# A nanobody against a DUF465 domain-containing protein

The target is a DUF465 domain-containing protein from a Gammaproteobacteria bacterium.

Target sequence: MFEKDQDTVDLLLSESDTFRRLYDKHIVLKSRVKDANGGVISMDPLALEKLKKEKLSLKDQMVVMIKNYHLSHA

Starting nanobody, numbered sequentially rather than by an antibody scheme: QVQLVESGGGLVQAGGSLRLSCAASGFTFSEVGTHWYRQAPGKEREWVAAIEPLSNKTHYADSVKGRFTISRDNAKNTVYLQMNSLKPEDTAVYYCNVDLLTAGGEFVDYWGQGTQVTVSA

All structures and binding outcomes here are computed predictions, not measurements.

## CDR1 and its neighbors

The first step is V32A/G33I/P53L. In the binder's CDR1, V32 has no steady contact and G33 grazes target D24, while P53 in CDR2 rests on target D24, I27 and V28. Against the starting design, these swaps are predicted to leave a much poorer binder. No reliable pose emerges. Crowding at 33 or 53 is plausible, but the effects cannot be separated.

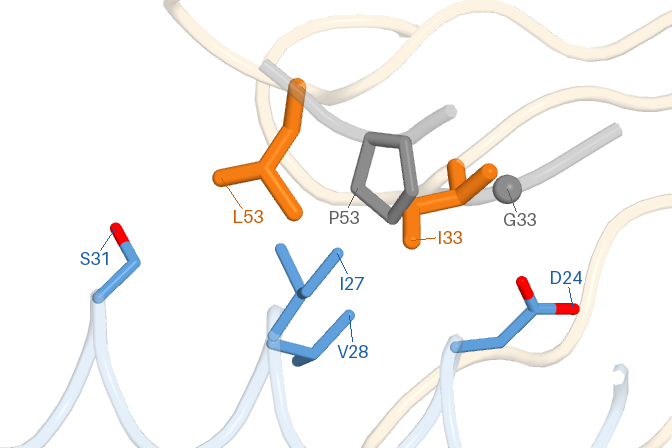
P53L and G33I near target D24, I27, V28 and S31, with old side chains gray, new ones orange and target residues blue. Dashes in these pictures mark polar contacts in a single prediction; the discussion ignores those that don't recur across predictions.

G33Y alone puts an aromatic ring on the glycine beside target D24. Should the binder carry it, its affinity is expected to fall sharply. The tyrosine lies against target Y23 and D24, but binder H35, E52 and P53 lose their packing on target R20, Y23 and D24, respectively. The ring probably wedges the surfaces apart.

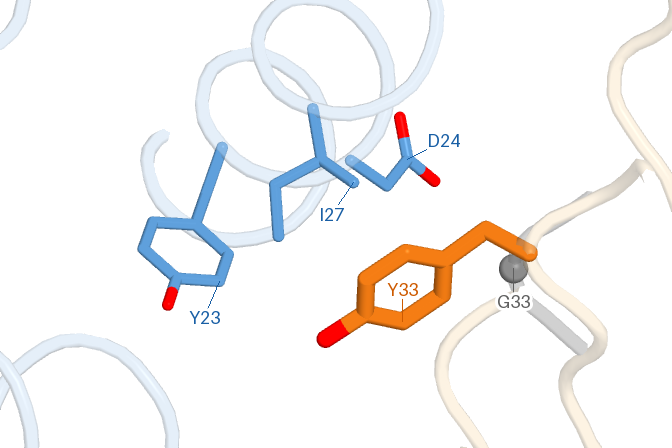
G33Y beside target Y23, D24 and I27.

G33S/L101S/D109I pairs a smaller swap at that glycine with changes in CDR3, where L101 covers target V28 and L29 and D109 forms a salt bridge with target R21. Computed against the current lead, still the starting design, the outcome is strongly negative for binding. The complex has no dependable pose. Giving up both a hydrophobic contact and a charge pair could explain this without blaming S33.

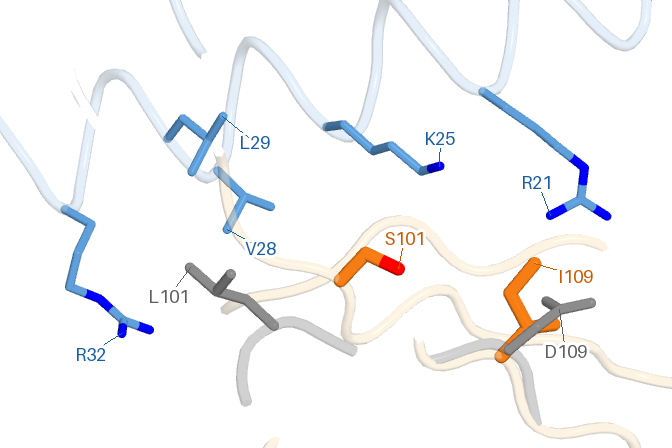
L101S and D109I overlaid on the current lead's pose, near target R21, K25, V28, L29 and R32.

E31V replaces a CDR1 glutamate that only brushes target V28. In the prediction, it seems highly unfavorable to binding, and the binder cannot be placed with confidence. So faint an original contact does not explain the loss.

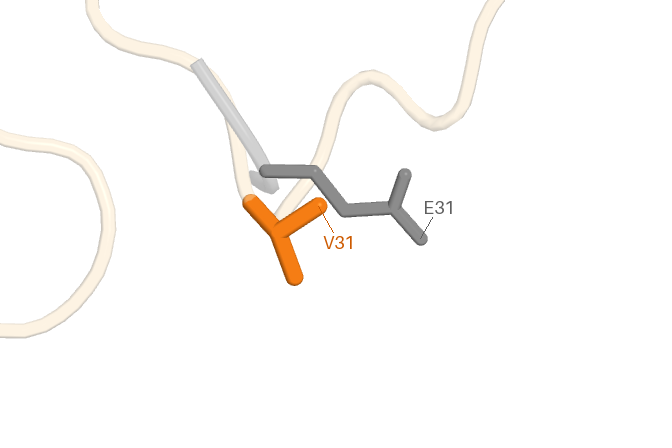
E31V overlaid on the current lead's pose, with no target residue close enough to draw.

## CDR2 and the surrounding helix contacts

P53H exchanges the proline on target D24, I27 and V28 for a larger, polar ring. The variant's modelled interaction loses strength against the current lead. Histidine keeps I27 and V28 but not D24. Binder H35 also loses its packing on target R20 and its hydrogen bond to D24, and binder N97 loses its bond to target R21. Compact proline may let these neighbors seat properly.

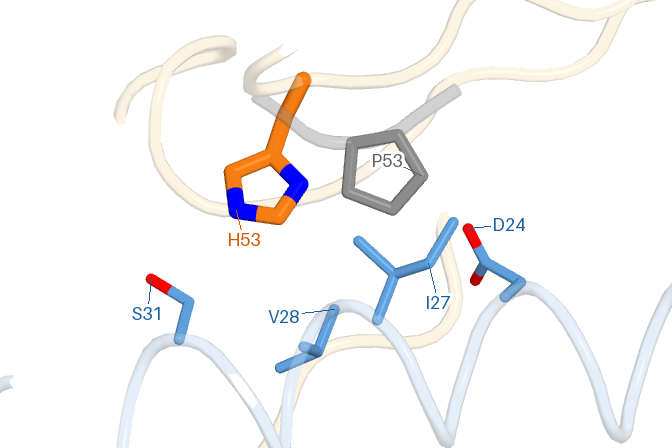
P53H near target D24, I27, V28 and S31.

L54Y/H59A/G105L alters the edges of the interface. Binder L54 skims target I27 and S31, H59 leans on target L13, and G105 in CDR3 just reaches target L51. Against the current lead, the set is predicted to leave binding about unchanged, and it is not kept. Y54 packs against I27 and S31 and hydrogen-bonds to S31, A59 still meets L13, and L105 covers target A47 and L51. Gains and costs may be cancelling.

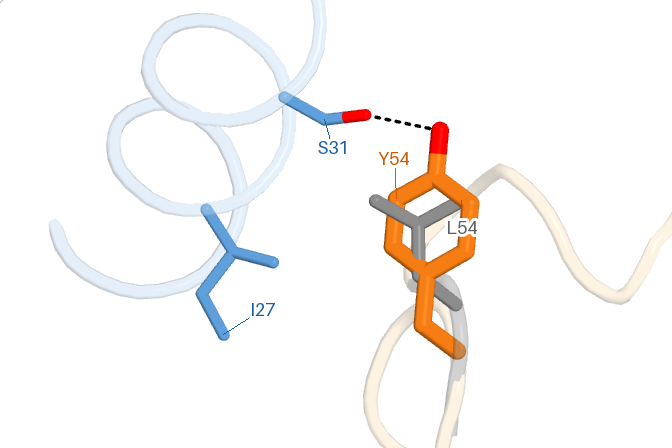
L54Y beside target I27 and S31.

G33Y/H59S/N97D changes the glycine near target D24, the histidine on target L13 and a CDR3 asparagine that hydrogen-bonds to target R21. With these swaps, predicted affinity drops steeply, and no trustworthy pose is found. G33Y is damaging enough alone to account for this, so little is learned about the others.

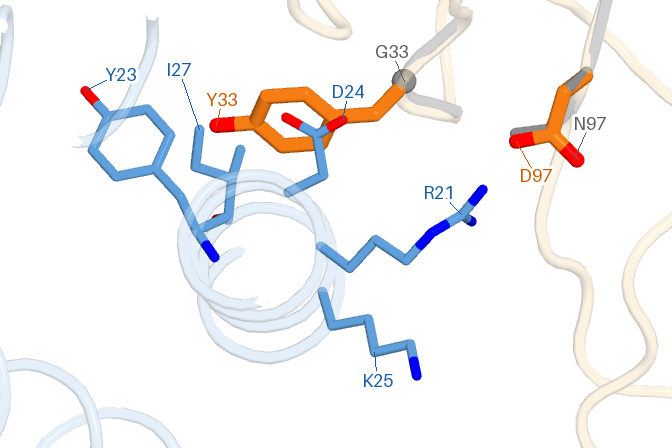
G33Y and N97D overlaid on the current lead's pose, near target R21, Y23, D24, K25 and I27.

G33R/E52N/F107T again enlarges the glycine by target D24. It also replaces E52, which hydrogen-bonds to target Y23 and packs against Y23 and I27, and F107, which lies across target K25, V28 and L29. The computed outcome is heavily negative for binding relative to the current lead, with no settled pose. Arginine might pair with D24 in principle, but probably lacks room, and the other swaps give up packing surface.

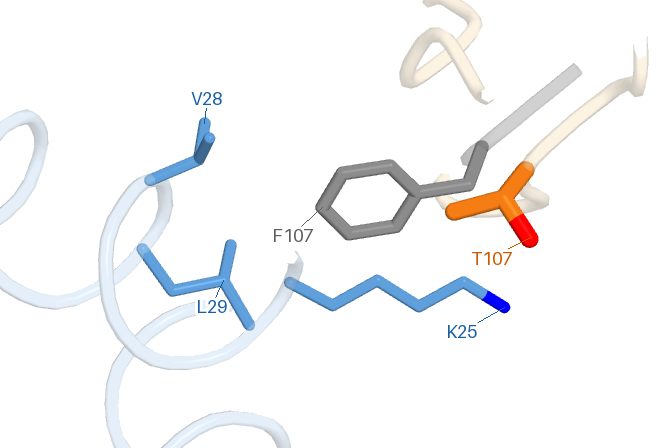
F107T overlaid on the current lead's pose, near target K25, V28 and L29.

## CDR3 and the hydrophobic patch

N97D alone turns the amide bonded to target R21 into a carboxylate. Placed in the current lead, it appears very unfavorable to predicted binding. No salt bridge forms, and D97 has no steady target contact. Binder H35 gains packing on target D24, but Y37 loses its bond to target R21, P53 its packing on D24 and L101 its packing on V28. With binder D99 and D109 already paired to R21, another acid may bring more repulsion and desolvation cost than attraction.

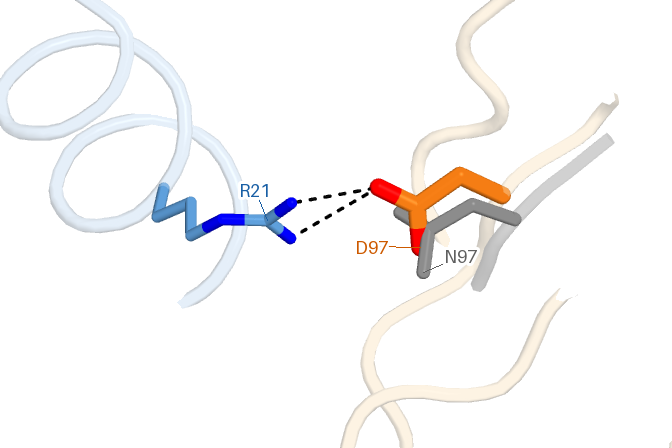
N97D beside target R21.

G105L alone adds a side chain where glycine scarcely reaches target L51. The modelled interaction gains strength over the current lead, and this variant takes its place. Leucine settles on target A47 and L51, probably burying more hydrophobic surface at an edge with room to spare. This suggests that L54Y, H59A or both masked its benefit earlier.

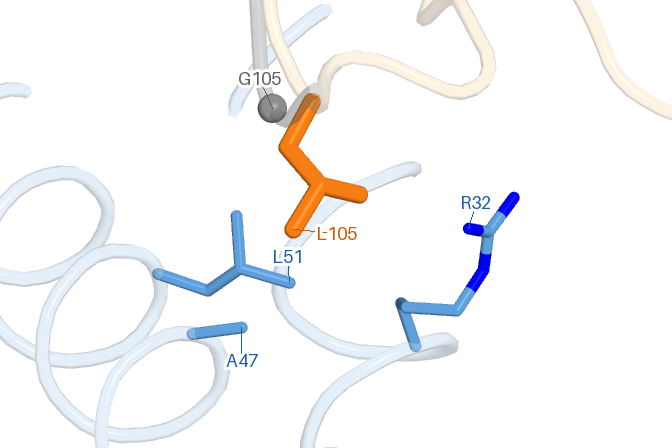
G105L near target R32, A47 and L51.

F107V shrinks the ring spanning target K25, V28 and L29. Against the current lead, it is predicted to leave a far poorer binder, with no credible pose. Valine is hydrophobic too, so the position likely needs phenylalanine's reach and broad face. That also fits the earlier variant containing F107T.

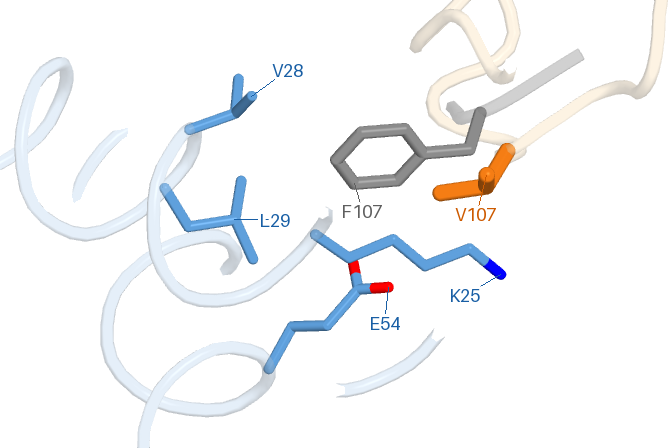
F107V overlaid on the current lead's pose, near target K25, V28, L29 and E54.

## Polar contacts and loop flanks

E52Q/D99E/L100V makes conservative swaps. In the current lead, E52 packs against target Y23 and I27, D99 forms salt bridges with target R21 and K25, and L100 has no steady contact. Should the binder carry all three, its affinity is expected to rise, so they are carried forward. Q52 keeps the same packing, E99 keeps the bridges and also lies along R21, and V100 stays clear of the target. Binder L54 now packs against target I27. Removing a charge near target D24 or lengthening the acid at 99 could help, but neither is tested alone.

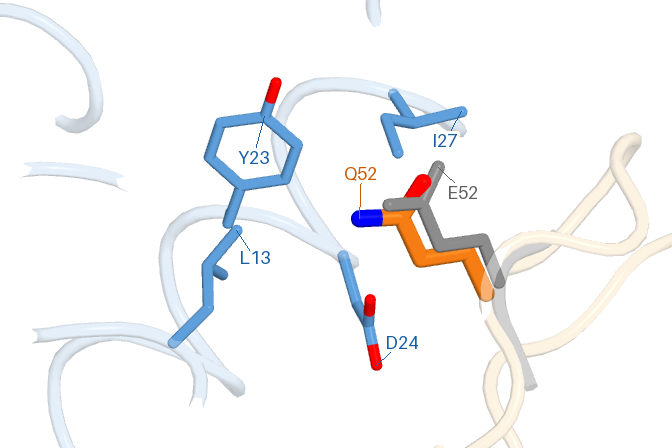
E52Q near target L13, Y23, D24 and I27.

E31Q/P53N/L101I changes the glutamate grazing target V28, the proline on target D24, I27 and V28, and the leucine on target V28 and L29. Computed against the current lead, the outcome is strongly negative for binding, and the pose is uncertain. Swaps at 31 and 53 have each been costly alone, so isoleucine at 101 need not be the cause.

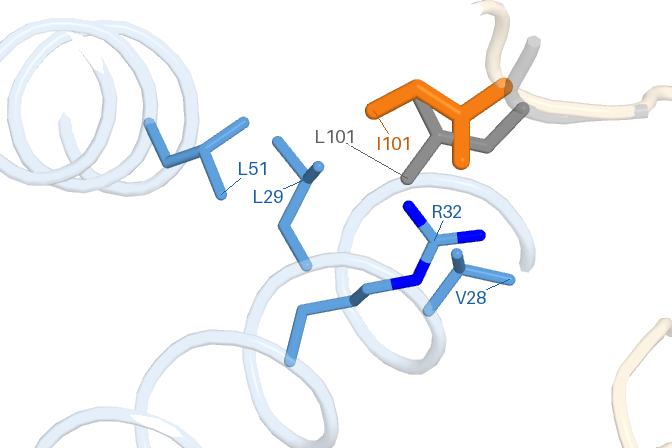
L101I near target V28, L29, R32 and L51.

In F29V/H59S/G104S, only binder H59 starts with a steady contact, on target L13. F29 in CDR1 and G104 in CDR3 have none. The set seems favorable to predicted binding and becomes the current lead. S59 still meets L13, V29 and S104 make no steady contact, and binder E99 loses its packing on target R21 while keeping its salt bridges. The contacts do not explain the gain, and no single swap can be credited.

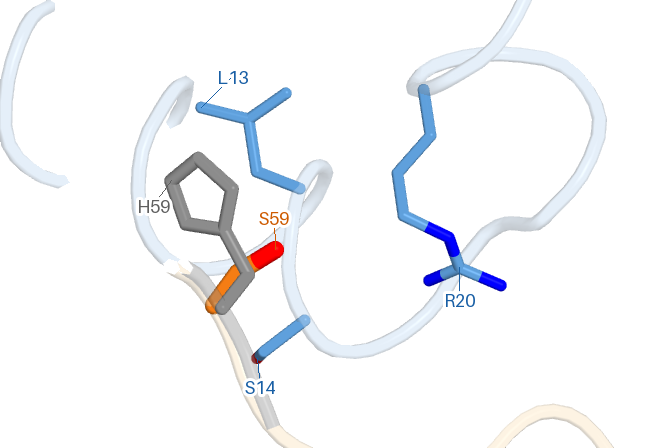
H59S near target L13, S14 and R20.

P53L/L101K/D109Y replaces the proline on target D24, I27 and V28, the leucine on target V28 and L29, and an aspartate paired with target R21. The predicted interaction loses much of the current lead's strength, and no convincing pose remains. Each swap is suspect: leucine may crowd 53, lysine brings charge to a hydrophobic patch near target R32, and tyrosine cannot form the salt bridge.

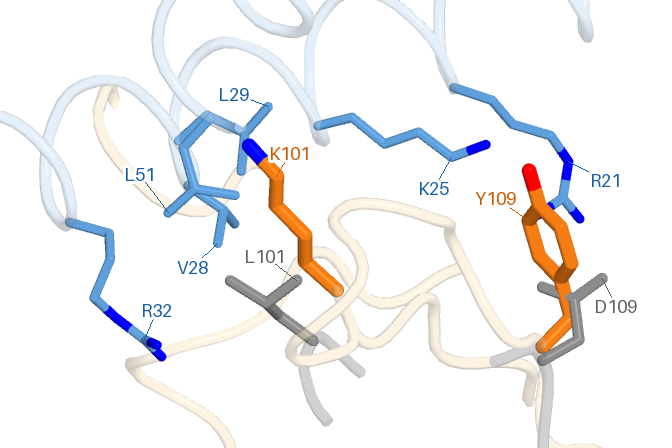
D109Y and L101K overlaid on the current lead's pose, near target R21, K25, V28, L29, R32 and L51.

## Side-chain size along the target helices

L101F enlarges the leucine on target V28 and L29. Against the current lead, it is predicted to leave an essentially unchanged binder, and leucine stays. The ring keeps those contacts and extends to target R32 and L51, while binder L105 loses its packing on L51. The two side chains appear to compete for the same surface.

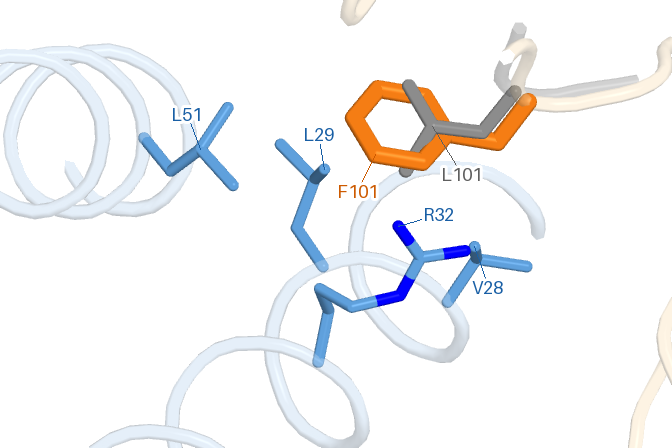
L101F near target V28, L29, R32 and L51.

H35Y/P53F/E99V alters the center of the interface. Binder H35 packs against target R20 and hydrogen-bonds to D24, P53 sits on D24, I27 and V28, and E99 bridges R21 and K25. With these swaps, affinity is expected to fall a long way. Y35 keeps the bond but leaves R20, F53 trades D24 for target S31, and V99 only grazes the basic pair. Binder Q52 also comes off target I27. Lost salt bridges and added bulk probably both matter.

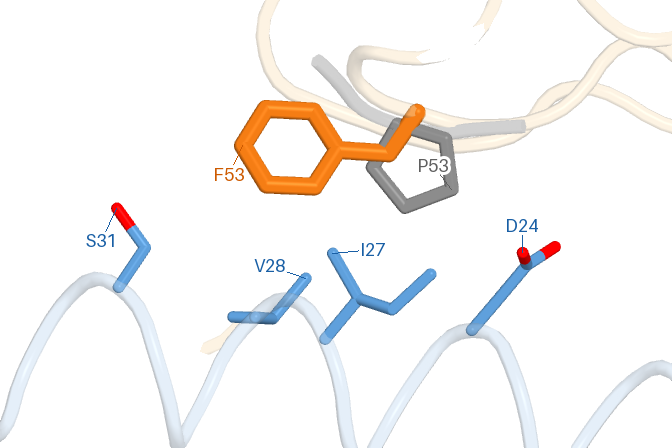
P53F near target D24, I27, V28 and S31.

D109E lengthens the acid paired with target R21. Computed against the current lead, the outcome is flat for binding, so aspartate stays. Glutamate makes the same salt bridge, suggesting that charge matters more here than exact length.

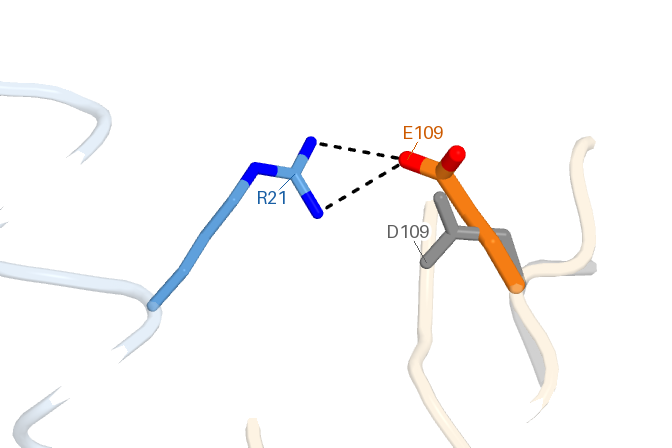
D109E beside target R21.

L54F/L105G/D109E combines that swap of the acid on target R21 with changes to the binder leucines on target I27 and L51. The set seems inconsequential for predicted binding and is not kept. F54 packs against target S31 instead of I27, G105 merely brushes target L51 and E54, and E109 keeps the bridge. Binder L101 now packs against target R32, and the backbones of L101 and T102 hydrogen-bond to it. These new contacts may offset the loss of L105.

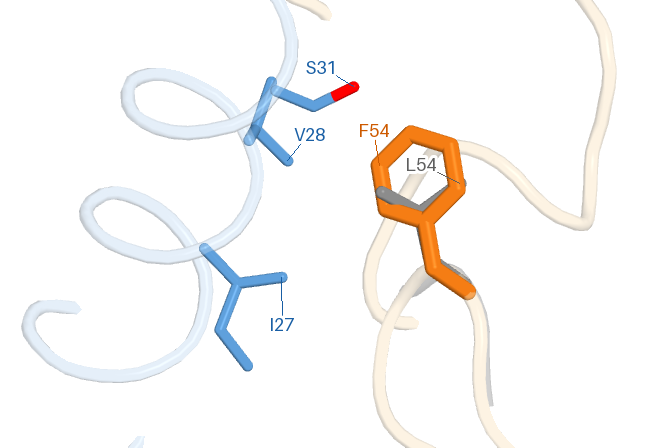
L54F near target I27, V28 and S31.

## What the target asks of a binder

The best design carries F29V/E52Q/H59S/D99E/L100V/G104S/G105L. It has a confidently modelled interface and is predicted to bind far better than the start.

Final sequence: QVQLVESGGGLVQAGGSLRLSCAASGFTVSEVGTHWYRQAPGKEREWVAAIQPLSNKTSYADSVKGRFTISRDNAKNTVYLQMNSLKPEDTAVYYCNVEVLTASLEFVDYWGQGTQVTVSA

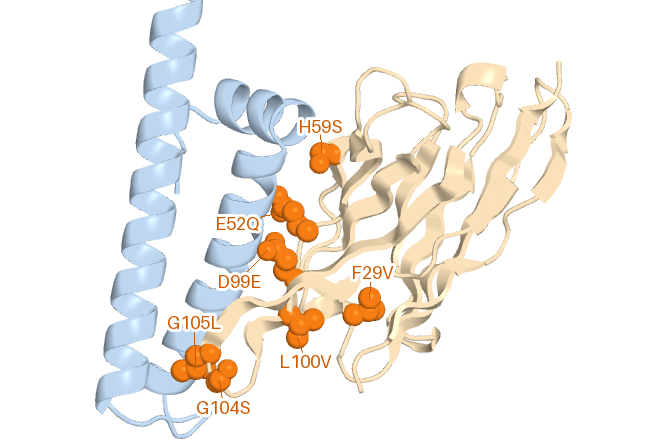
The final complex, with the target pale blue, the binder pale orange and side chains that differ from the start as orange spheres.

The predictions favor a polar network around target R21 and K25. The binder supplies acids at 99 and 109, with aspartate or glutamate serving at 109, and neutral hydrogen-bond partners in N97 and Y37. Y37 also bonds to target D17, W47 rests on target S14 and R20, and H35 bonds to target D24. Y37 and W47 are never varied, so their value is inferred from contacts alone.

Beside this network, the predictions favor hydrophobic cover for target I27, V28 and L29: compact proline at binder 53, a broad aromatic at 107, and leucine or phenylalanine at 101. Leucine at 105, reaching target L51, is the only swap shown to help alone, though other CDR3 contacts may substitute for it. Q52 on target Y23 and I27 and S59 on target L13 are worth keeping with the swaps that accompanied them.

The predictions argue against bulk at binder 33, replacing P53, shrinking F107, adding an acid at 97 and, for unclear reasons, valine at 31. Every variant that removes the charge at 99 or 109 also fares badly, though always alongside other swaps. A new contact is unlikely to help if it displaces those its neighbors already make.